# Nanobody variants against UPF0102 protein DDZ73_16365

The starting design is a 118-residue nanobody that sets its CDRs and part of its framework against UPF0102 protein DDZ73_16365 from Pseudomonadota. All structures and binding outcomes here are computed, not measured.

Target sequence: MKRRPPGSHHWSEDIAAEFLQRQGLVLLLRNYRSRTGEIDLIMIDGQTLVFIEVKQRRDSQFGRPEEAVSRAKQAKLRRTAASYLQRHDRLQSRPCRFDVVAITGSPHAPDCRWIQNAFH

Starting design: EVQLVESGGGLVQPGRSLTLSCAASGFTFDDDASGWYRQAPGKQRELVAAIFLDVTTYADSVKGRFTISRDNAKNSIYLQMNSLRPEDTALYYCARGVRTGGITITVWGQGTQVTVSS

Backbone model:
């Protein structure tokens, strides 16, 4: 669980946001919180609303998929995304998806893997 | 070629107001997502405000003081900054995604400096 003051960000989230911005996504909001959970990044890809989970992984986790999000976390992310959409009528009819950005390495030499449509 | 050009920055006293403008050329803002960011010396660039369709969002530090808007007729977005504080001192940028040449890229402006000092 991430406990940060407004306006502060984990370094991996900053790197993920910058990486995705270079891919053409526009940042809409960081660290959305509701009673049901948190979403690390909310971005727009064209007309698609993208909810992004940023995962920091060790290189020594040999063979594990970086994109793995537990079923419990997936359900929490879906409920939190629904909460966000309920607050914004115009967004409810837009296509949306859930992505994962897995970051390994250090803030000075990060390696980003972007998994689009990581779950439904 | 596509460009975003910010203007309206300057030196102001605490408690005063400024309006930043961001004009687009080579494309139209339309309803696509765009936003204002800022970077103070030695700090990371942070989101200040974003607009997508008619939905606006703000960083907690500026809620109630700053307002983002879009004027499609002038192909511009704006940031109204009221009740300015010294901690709002930063280089302010606008940004959005643009489709050009069959690819989507993020376009950033050059930035406009805002300095709040007594």
């Amino acid at each position: 669980m991430k406990r940060r003051p407004p306006g502060s960000h984990h370094w991996s989230e900053d790197i993920a946001a910058e990486f995705l911005q270079r891919q053409g996504l526009v940042l809409l909001l960081r660290n959305y919180r509701s009673r049901t959970g948190e979403i690390d990044l909310i971005m727009i890809d064209g007309q698609t609303l993208v909810f992004i989970e940023v995962k920091q992984r060790r290189d020594s986790q040999f063979g594990r998929p970086e994109e793995a999000v537990s079923r419990a976390k997936q359900a929490k992310l879906r409920r939190t995304a629904a909460s966000y959409l309920q607050r914004h009528d115009r967004l409810q009819s837009r296509p949306c998806r859930f992505d994962v950005v897995a970051i390994t390495g250090s803030p000075h030499a990060p390696d980003c893997r972007w998994i689009q449509n990581a779950f439904h | 070629e596509v460009q975003l050009v910010e203007s309206g920055g300057g030196l102001v006293q605490p408690g005063r107001s400024l309006t930043l403008s961001c004009a687009a050329s080579g494309f139209t803002f339309d309803d696509d997502a765009s936003g204002w960011y800022r970077q103070a010396p030695g700090k990371q660039r942070e989101l200040v405000a974003a607009i997508f369709l008619d939905v606006t969002t703000y960083a907690d530090s500026v809620k109630g003081r700053f307002t983002i808007s879009r004027d499609n007729a002038k192909n511009s977005i704006y940031l109204q900054m009221n009740s300015l504080r010294p901690e709002d001192t930063a280089l302010y940028y606008c940004a959005r995604g643009v489709r050009t040449g069959g690819i989507t890229i993020t376009v950033w402006g050059q930035g406009t400096q805002v300095t709040v000092s007594s």

Numbering is sequential along each chain, not by an antibody scheme. Binder Ala33, Leu47, Ala50 and Phe52 cover a hydrophobic strand surface formed by target Val26, Leu27, Leu28 and Ile44. CDR2 also reaches target His88, Arg90 and Leu91, while CDR3 lies beside target Gln21 and Gly24. Each trial changes the working design, meaning the best so far.

## 1. T57D+T106H

With T57D+T106H, predicted affinity falls, so the starting design stays. Binder Thr57 and Thr106 originally hydrogen-bond to the backbone of target Leu28 and Gln21, respectively. The variant has no reliable pose, so disruption of those bonds is only a possible cause.

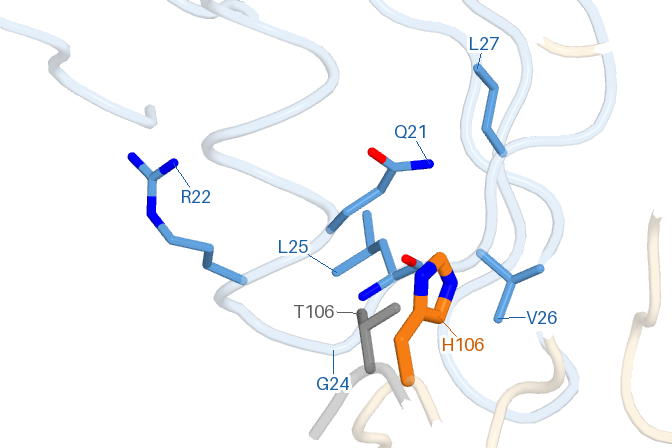
T106H near target Gln21 and Gly24, with the old side chain gray, the new one orange and target residues blue. Here and below, any dashes link polar atoms that lie close in one sampled model; the description keeps to bonds found in a majority of the models.

## 2. R99N+T106I

The prediction for R99N+T106I is much stronger binding, and this becomes the working design. Binder Ile106 trades threonine's backbone hydrogen bond for packing against target Gln21, Gly24, Leu25 and Val26. Binder Asn99 gives up arginine's faint contact with target Gly46. Target Gln47 loses its bond to binder Asp32 but meets binder Phe52. Burying the nonpolar isoleucine plausibly helps, though neither change is isolated.

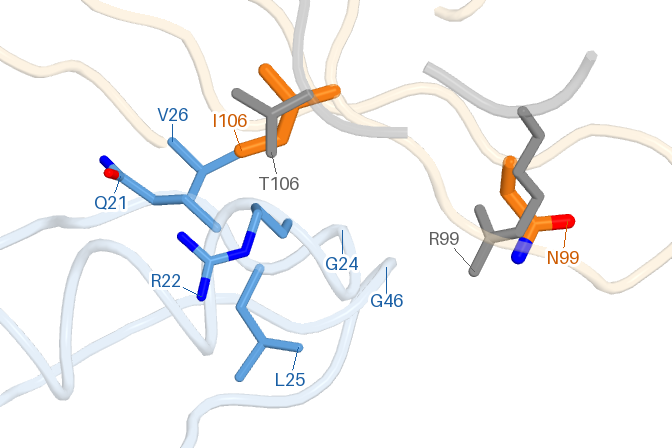
R99N+T106I with target Gln21, Gly24, Leu25, Val26 and Gly46.

## 3. V55I+T100S

Expected affinity for V55I+T100S is far below the working design's, and both changes are dropped. Binder Val55 rests against target His88 and Leu91, whereas binder Thr100 has no lasting contact. An extra methylene at 55 may fit poorly, but the variant cannot be placed with confidence.

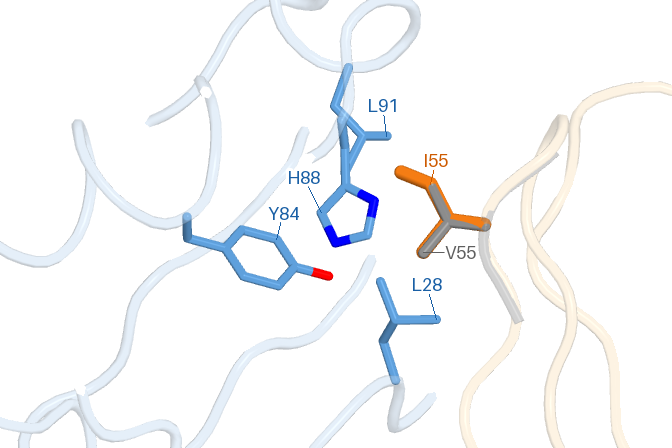
V55I laid onto the earlier pose, near target Leu28, Tyr84, His88 and Leu91.

## 4. V55I+T57Y

With V55I+T57Y in place, modelled binding is far weaker, so the working design stands. Binder Thr57 bonds to the backbone of target Leu28 and lies against that residue and Leu29. Tyrosine may be too long to do the same, although the pose is uncertain and V55I could also be responsible.

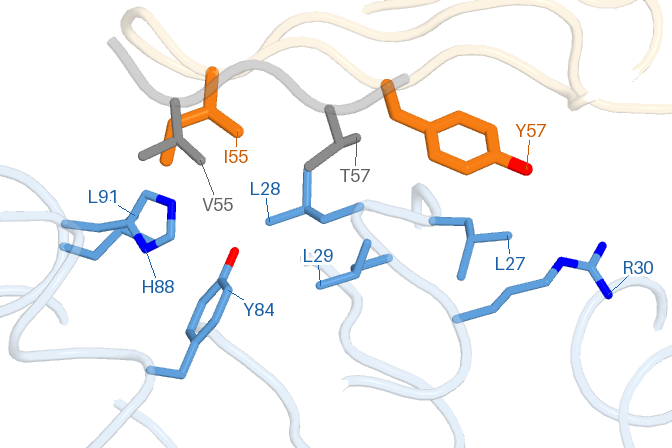
V55I+T57Y beside target Leu28, Leu29, His88 and Leu91.

## 5. T57Q+T104Q

Given T57Q+T104Q, affinity is expected to drop sharply, and neither change is kept. Long, flexible glutamines replace compact threonines, one against target Leu28 and Leu29, the other against target Gly24. These close approaches may need short side chains, but no dependable pose emerges to show it.

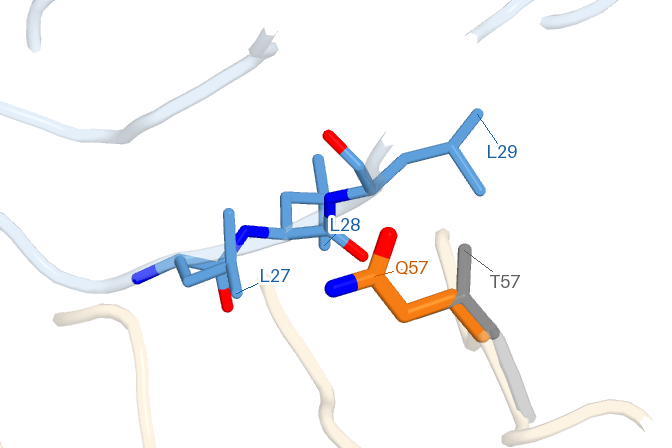
T57Q laid onto the earlier pose, beside target Leu27, Leu28 and Leu29.

## 6. V55K+I106H

For V55K+I106H, the prediction is reduced binding, and the pair is set aside. Binder Lys55 leaves target His88 and Leu91, and binder His106 only grazes target Gln23. The nanobody shifts, gaining hydrogen bonds to target Gly46, Thr48 and Arg94 but losing framework contacts with target Gln21 and Leu27. The new bonds apparently cannot make up for the lost packing.

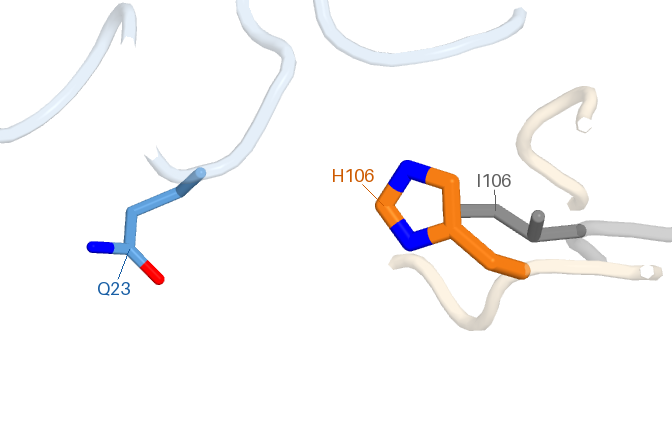
I106H near target Gln23, with the old binder laid onto the new pose.

## 7. F29Y+I105R

Computed affinity for F29Y+I105R improves on the working design, and both changes carry forward. Binder residue 29 has no stable target contact before or after, and residue 105 still just brushes target Gly24. Binder Asp31 exchanges a backbone hydrogen bond to target Gln47 for packing. These contacts do not explain the gain.

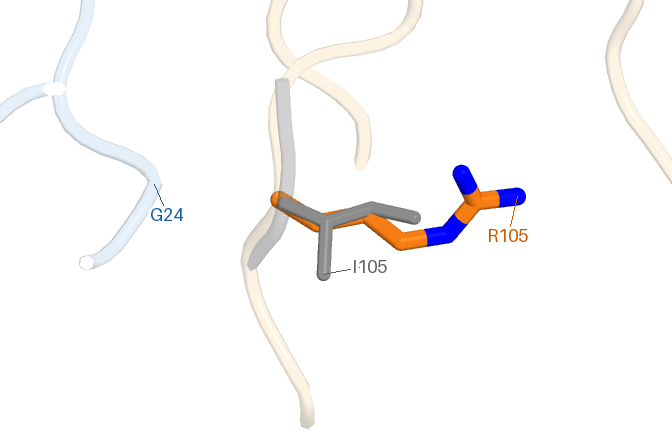
I105R beside target Gly24.

## 8. D32N+A33L

With D32N+A33L in place, the target is predicted to be held far less well, so neither is retained. Binder Asp32 has no consistent partner, but Ala33 fits its methyl group against target Val26 and Ile44. Leucine may overfill that space, though the variant's pose is unresolved.

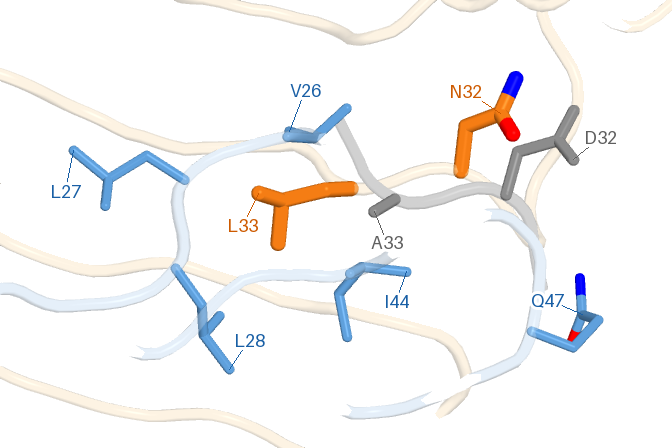
D32N+A33L near target Val26, Ile44 and Gln47.

## 9. A33P+I106T

Under A33P+I106T, predicted affinity decreases greatly, and the working design stays. Binder Pro33 keeps alanine's contacts with target Val26 and Ile44. Binder Thr106 hydrogen-bonds to the backbone of target Gln21, Gly24 and Leu25, but packs only against Gly24. Nonpolar coverage may be worth more here than bonds that compete with water, although proline could also strain CDR1.

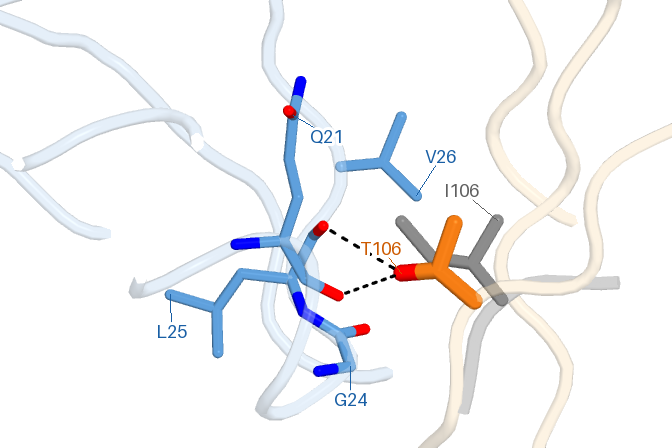
I106T with target Gln21, Gly24, Leu25 and Val26.

## 10. G97T+R105E

The forecast for G97T+R105E is much weaker binding, and both are discarded. Binder Gly97 and Arg105 only skim target Val26 and Gly24, respectively, and the variant has no trustworthy pose. Crowding at 97 or charge reversal at 105 might unsettle CDR3, but the contacts cannot tell us.

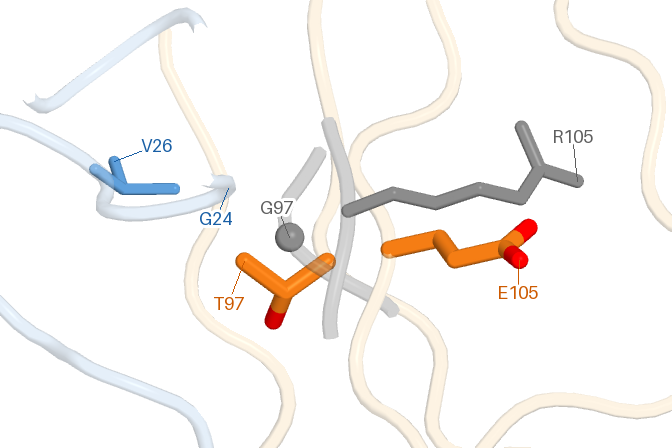
G97T+R105E near target Gly24 and Val26.

## 11. V55I+I106T

Modelled affinity for V55I+I106T shows a large decline, leaving the working design unchanged. Binder Ile55 loses valine's hold on target His88 and Leu91, while binder Thr106 barely reaches target Gln23 and Gly24. Binder Tyr37 also loses its bond to target Gln21. Both flanks of the interface appear to loosen.

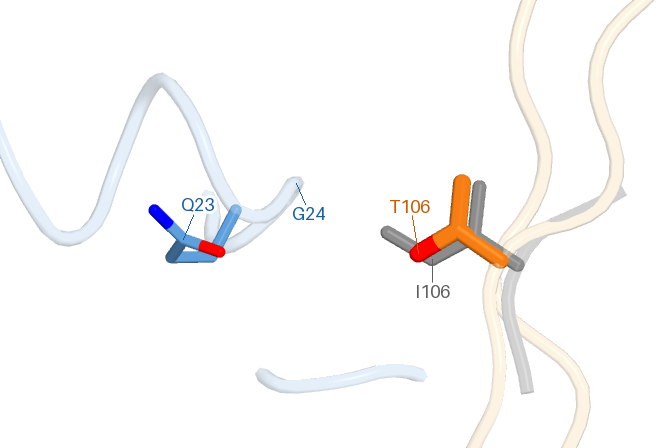
I106T near target Gln23 and Gly24, with the old binder laid onto the new pose.

## 12. A50M+F52Y

With A50M+F52Y in place, computed binding is far poorer, and the pair is dropped. Both residues keep their partners, with binder Met50 adding target Val26 and binder Tyr52 adding target Leu28. However, binder Ala33 and Ile106 lose target Ile44 and Gly24, respectively. The added bulk may prop the surfaces apart.

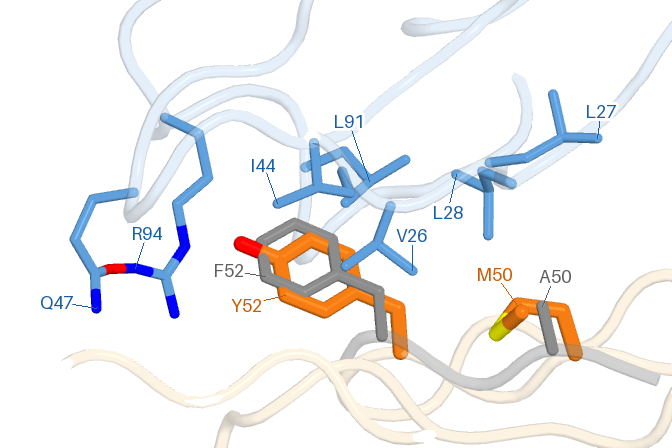
A50M+F52Y against target Val26, Leu28, Ile44 and Leu91.

## 13. F52L+L53P

Given F52L+L53P, affinity is predicted to fall steeply, so neither carries forward. Binder Leu52 keeps target Ile44 and gains Leu28, but misses Leu91, which the aromatic ring reaches. Binder Pro53 loses leucine's packing against target Arg90 and Arg94. A new salt bridge from binder Asp54 to target Arg94 seems too little compensation.

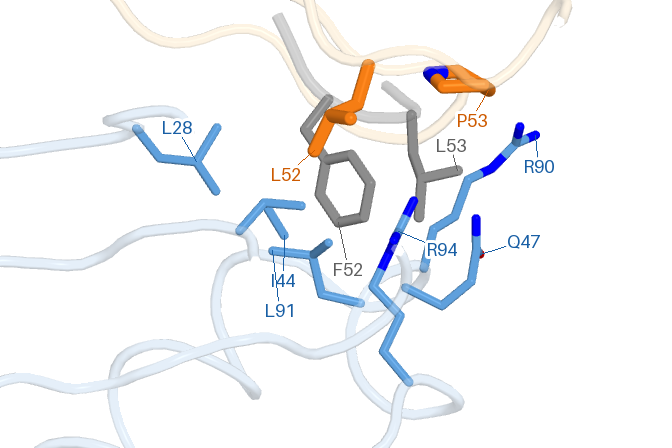
F52L+L53P with target Leu28, Ile44, Arg90, Leu91 and Arg94.

## 14. A33V+S34R

The prediction for A33V+S34R is greatly reduced binding, and the working design stands. Binder Val33 adds target Gly46 to alanine's contacts, while binder Arg34 loses serine's light touch on target Val26. The pose moves, separating binder Leu47 and Ala50 from target Leu27 and Leu28. Larger CDR1 side chains may displace this central packing.

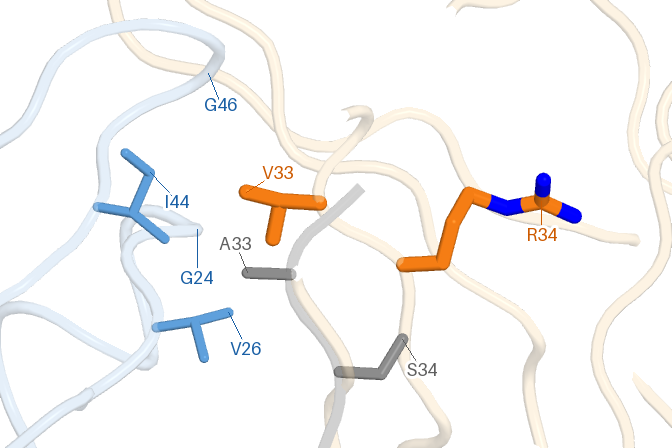
A33V+S34R near target Val26, Ile44 and Gly46.

## 15. N99R+T100R

Expected affinity for N99R+T100R rises above the working design's, and both changes are adopted. Binder Arg99, the starting residue restored, lies against target Gly46, where asparagine has no steady contact. Binder residue 100 remains without a regular partner. Arginine's reach may help, but the two contributions cannot be separated.

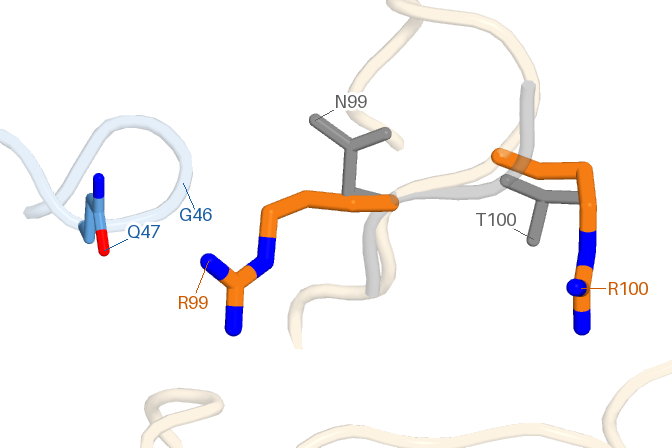
N99R+T100R beside target Gly46 and Gln47.

## 16. S34F+R96W

With S34F+R96W in place, modelled binding is much weaker, and both are set aside. Binder Ser34 and Arg96 lightly touch target Val26, and neither aromatic replacement finds a stable target contact. Binder Thr104 also loses target Gly24, suggesting that the rings disturb the nanobody's loops.

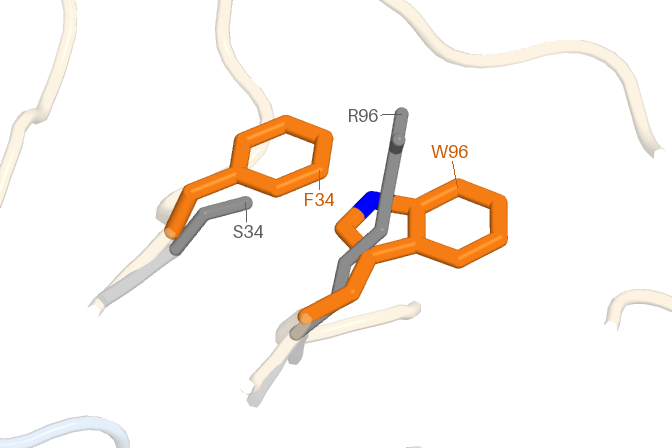
S34F+R96W, with no target residue close enough to draw.

## 17. V55I+T57P

Under V55I+T57P, predicted affinity drops a long way, so the working design is retained. Binder Ile55 keeps target His88 and Leu91 and adds Leu28. Binder Pro57 still meets target Leu28 but loses the backbone hydrogen bond and the contact with target Leu29. The missing hydroxyl is a plausible cause, though V55I may contribute.

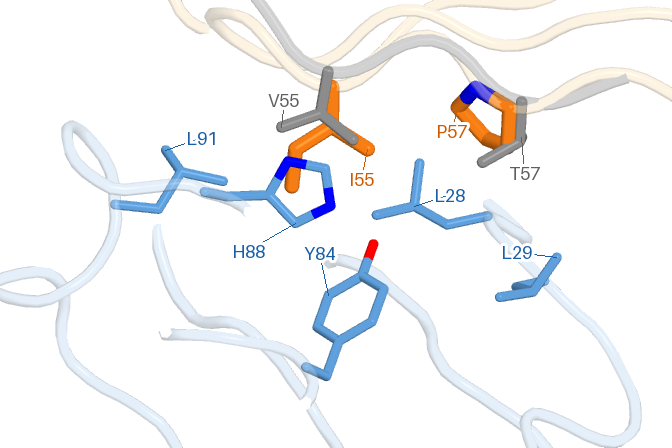
V55I+T57P with target Leu28, Leu29, His88 and Leu91.

## The final design and what the target favors

The best design comes from trial 15 and differs from the start by F29Y+T100R+I105R+T106I. It is predicted to bind far better than the start, with a confidently modelled interface.

Final design: EVQLVESGGGLVQPGRSLTLSCAASGFTYDDDASGWYRQAPGKQRELVAAIFLDVTTYADSVKGRFTISRDNAKNSIYLQMNSLRPEDTALYYCARGVRRGGITRIVWGQGTQVTVSS

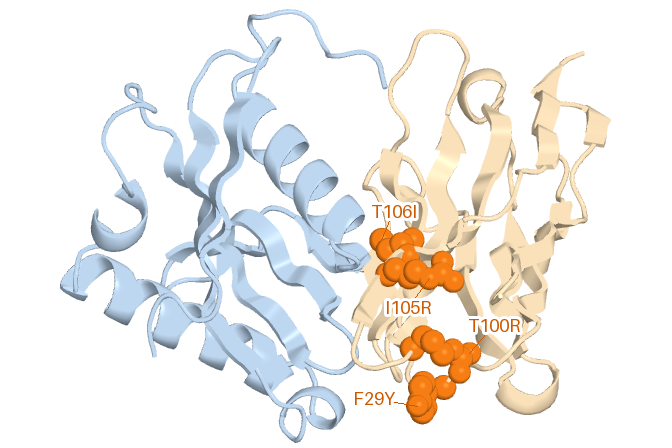
The final complex, with the target pale blue, the binder pale orange and side chains that differ from the start as orange spheres.

The predictions favor a close, largely hydrophobic fit, though changes come in pairs and single-position preferences are inferred. On the binder, small Ala33 and Ala50, alongside Leu47 and aromatic Phe52, cover the target's strands. Nonpolar Ile106 spans target Gln21 and Gly24 to Val26, and binder Tyr37 hydrogen-bonds to that glutamine. In CDR2, Leu53 suits the stems of target Arg90 and Arg94, compact Val55 suits target His88 and Leu91, and Thr57 offers a short hydroxyl side chain to the backbone of target Leu28. The favored CDR3 carries arginines at 99, 100 and 105, although only Arg99 makes a firm contact.

The predictions disfavor extra bulk at binder positions 33, 34 and 50, polar residues at 106, proline in the contacting loops, and every replacement tried for Phe52, Val55 or Thr57. Added hydrogen bonds or salt bridges do not appear to repay lost hydrophobic packing.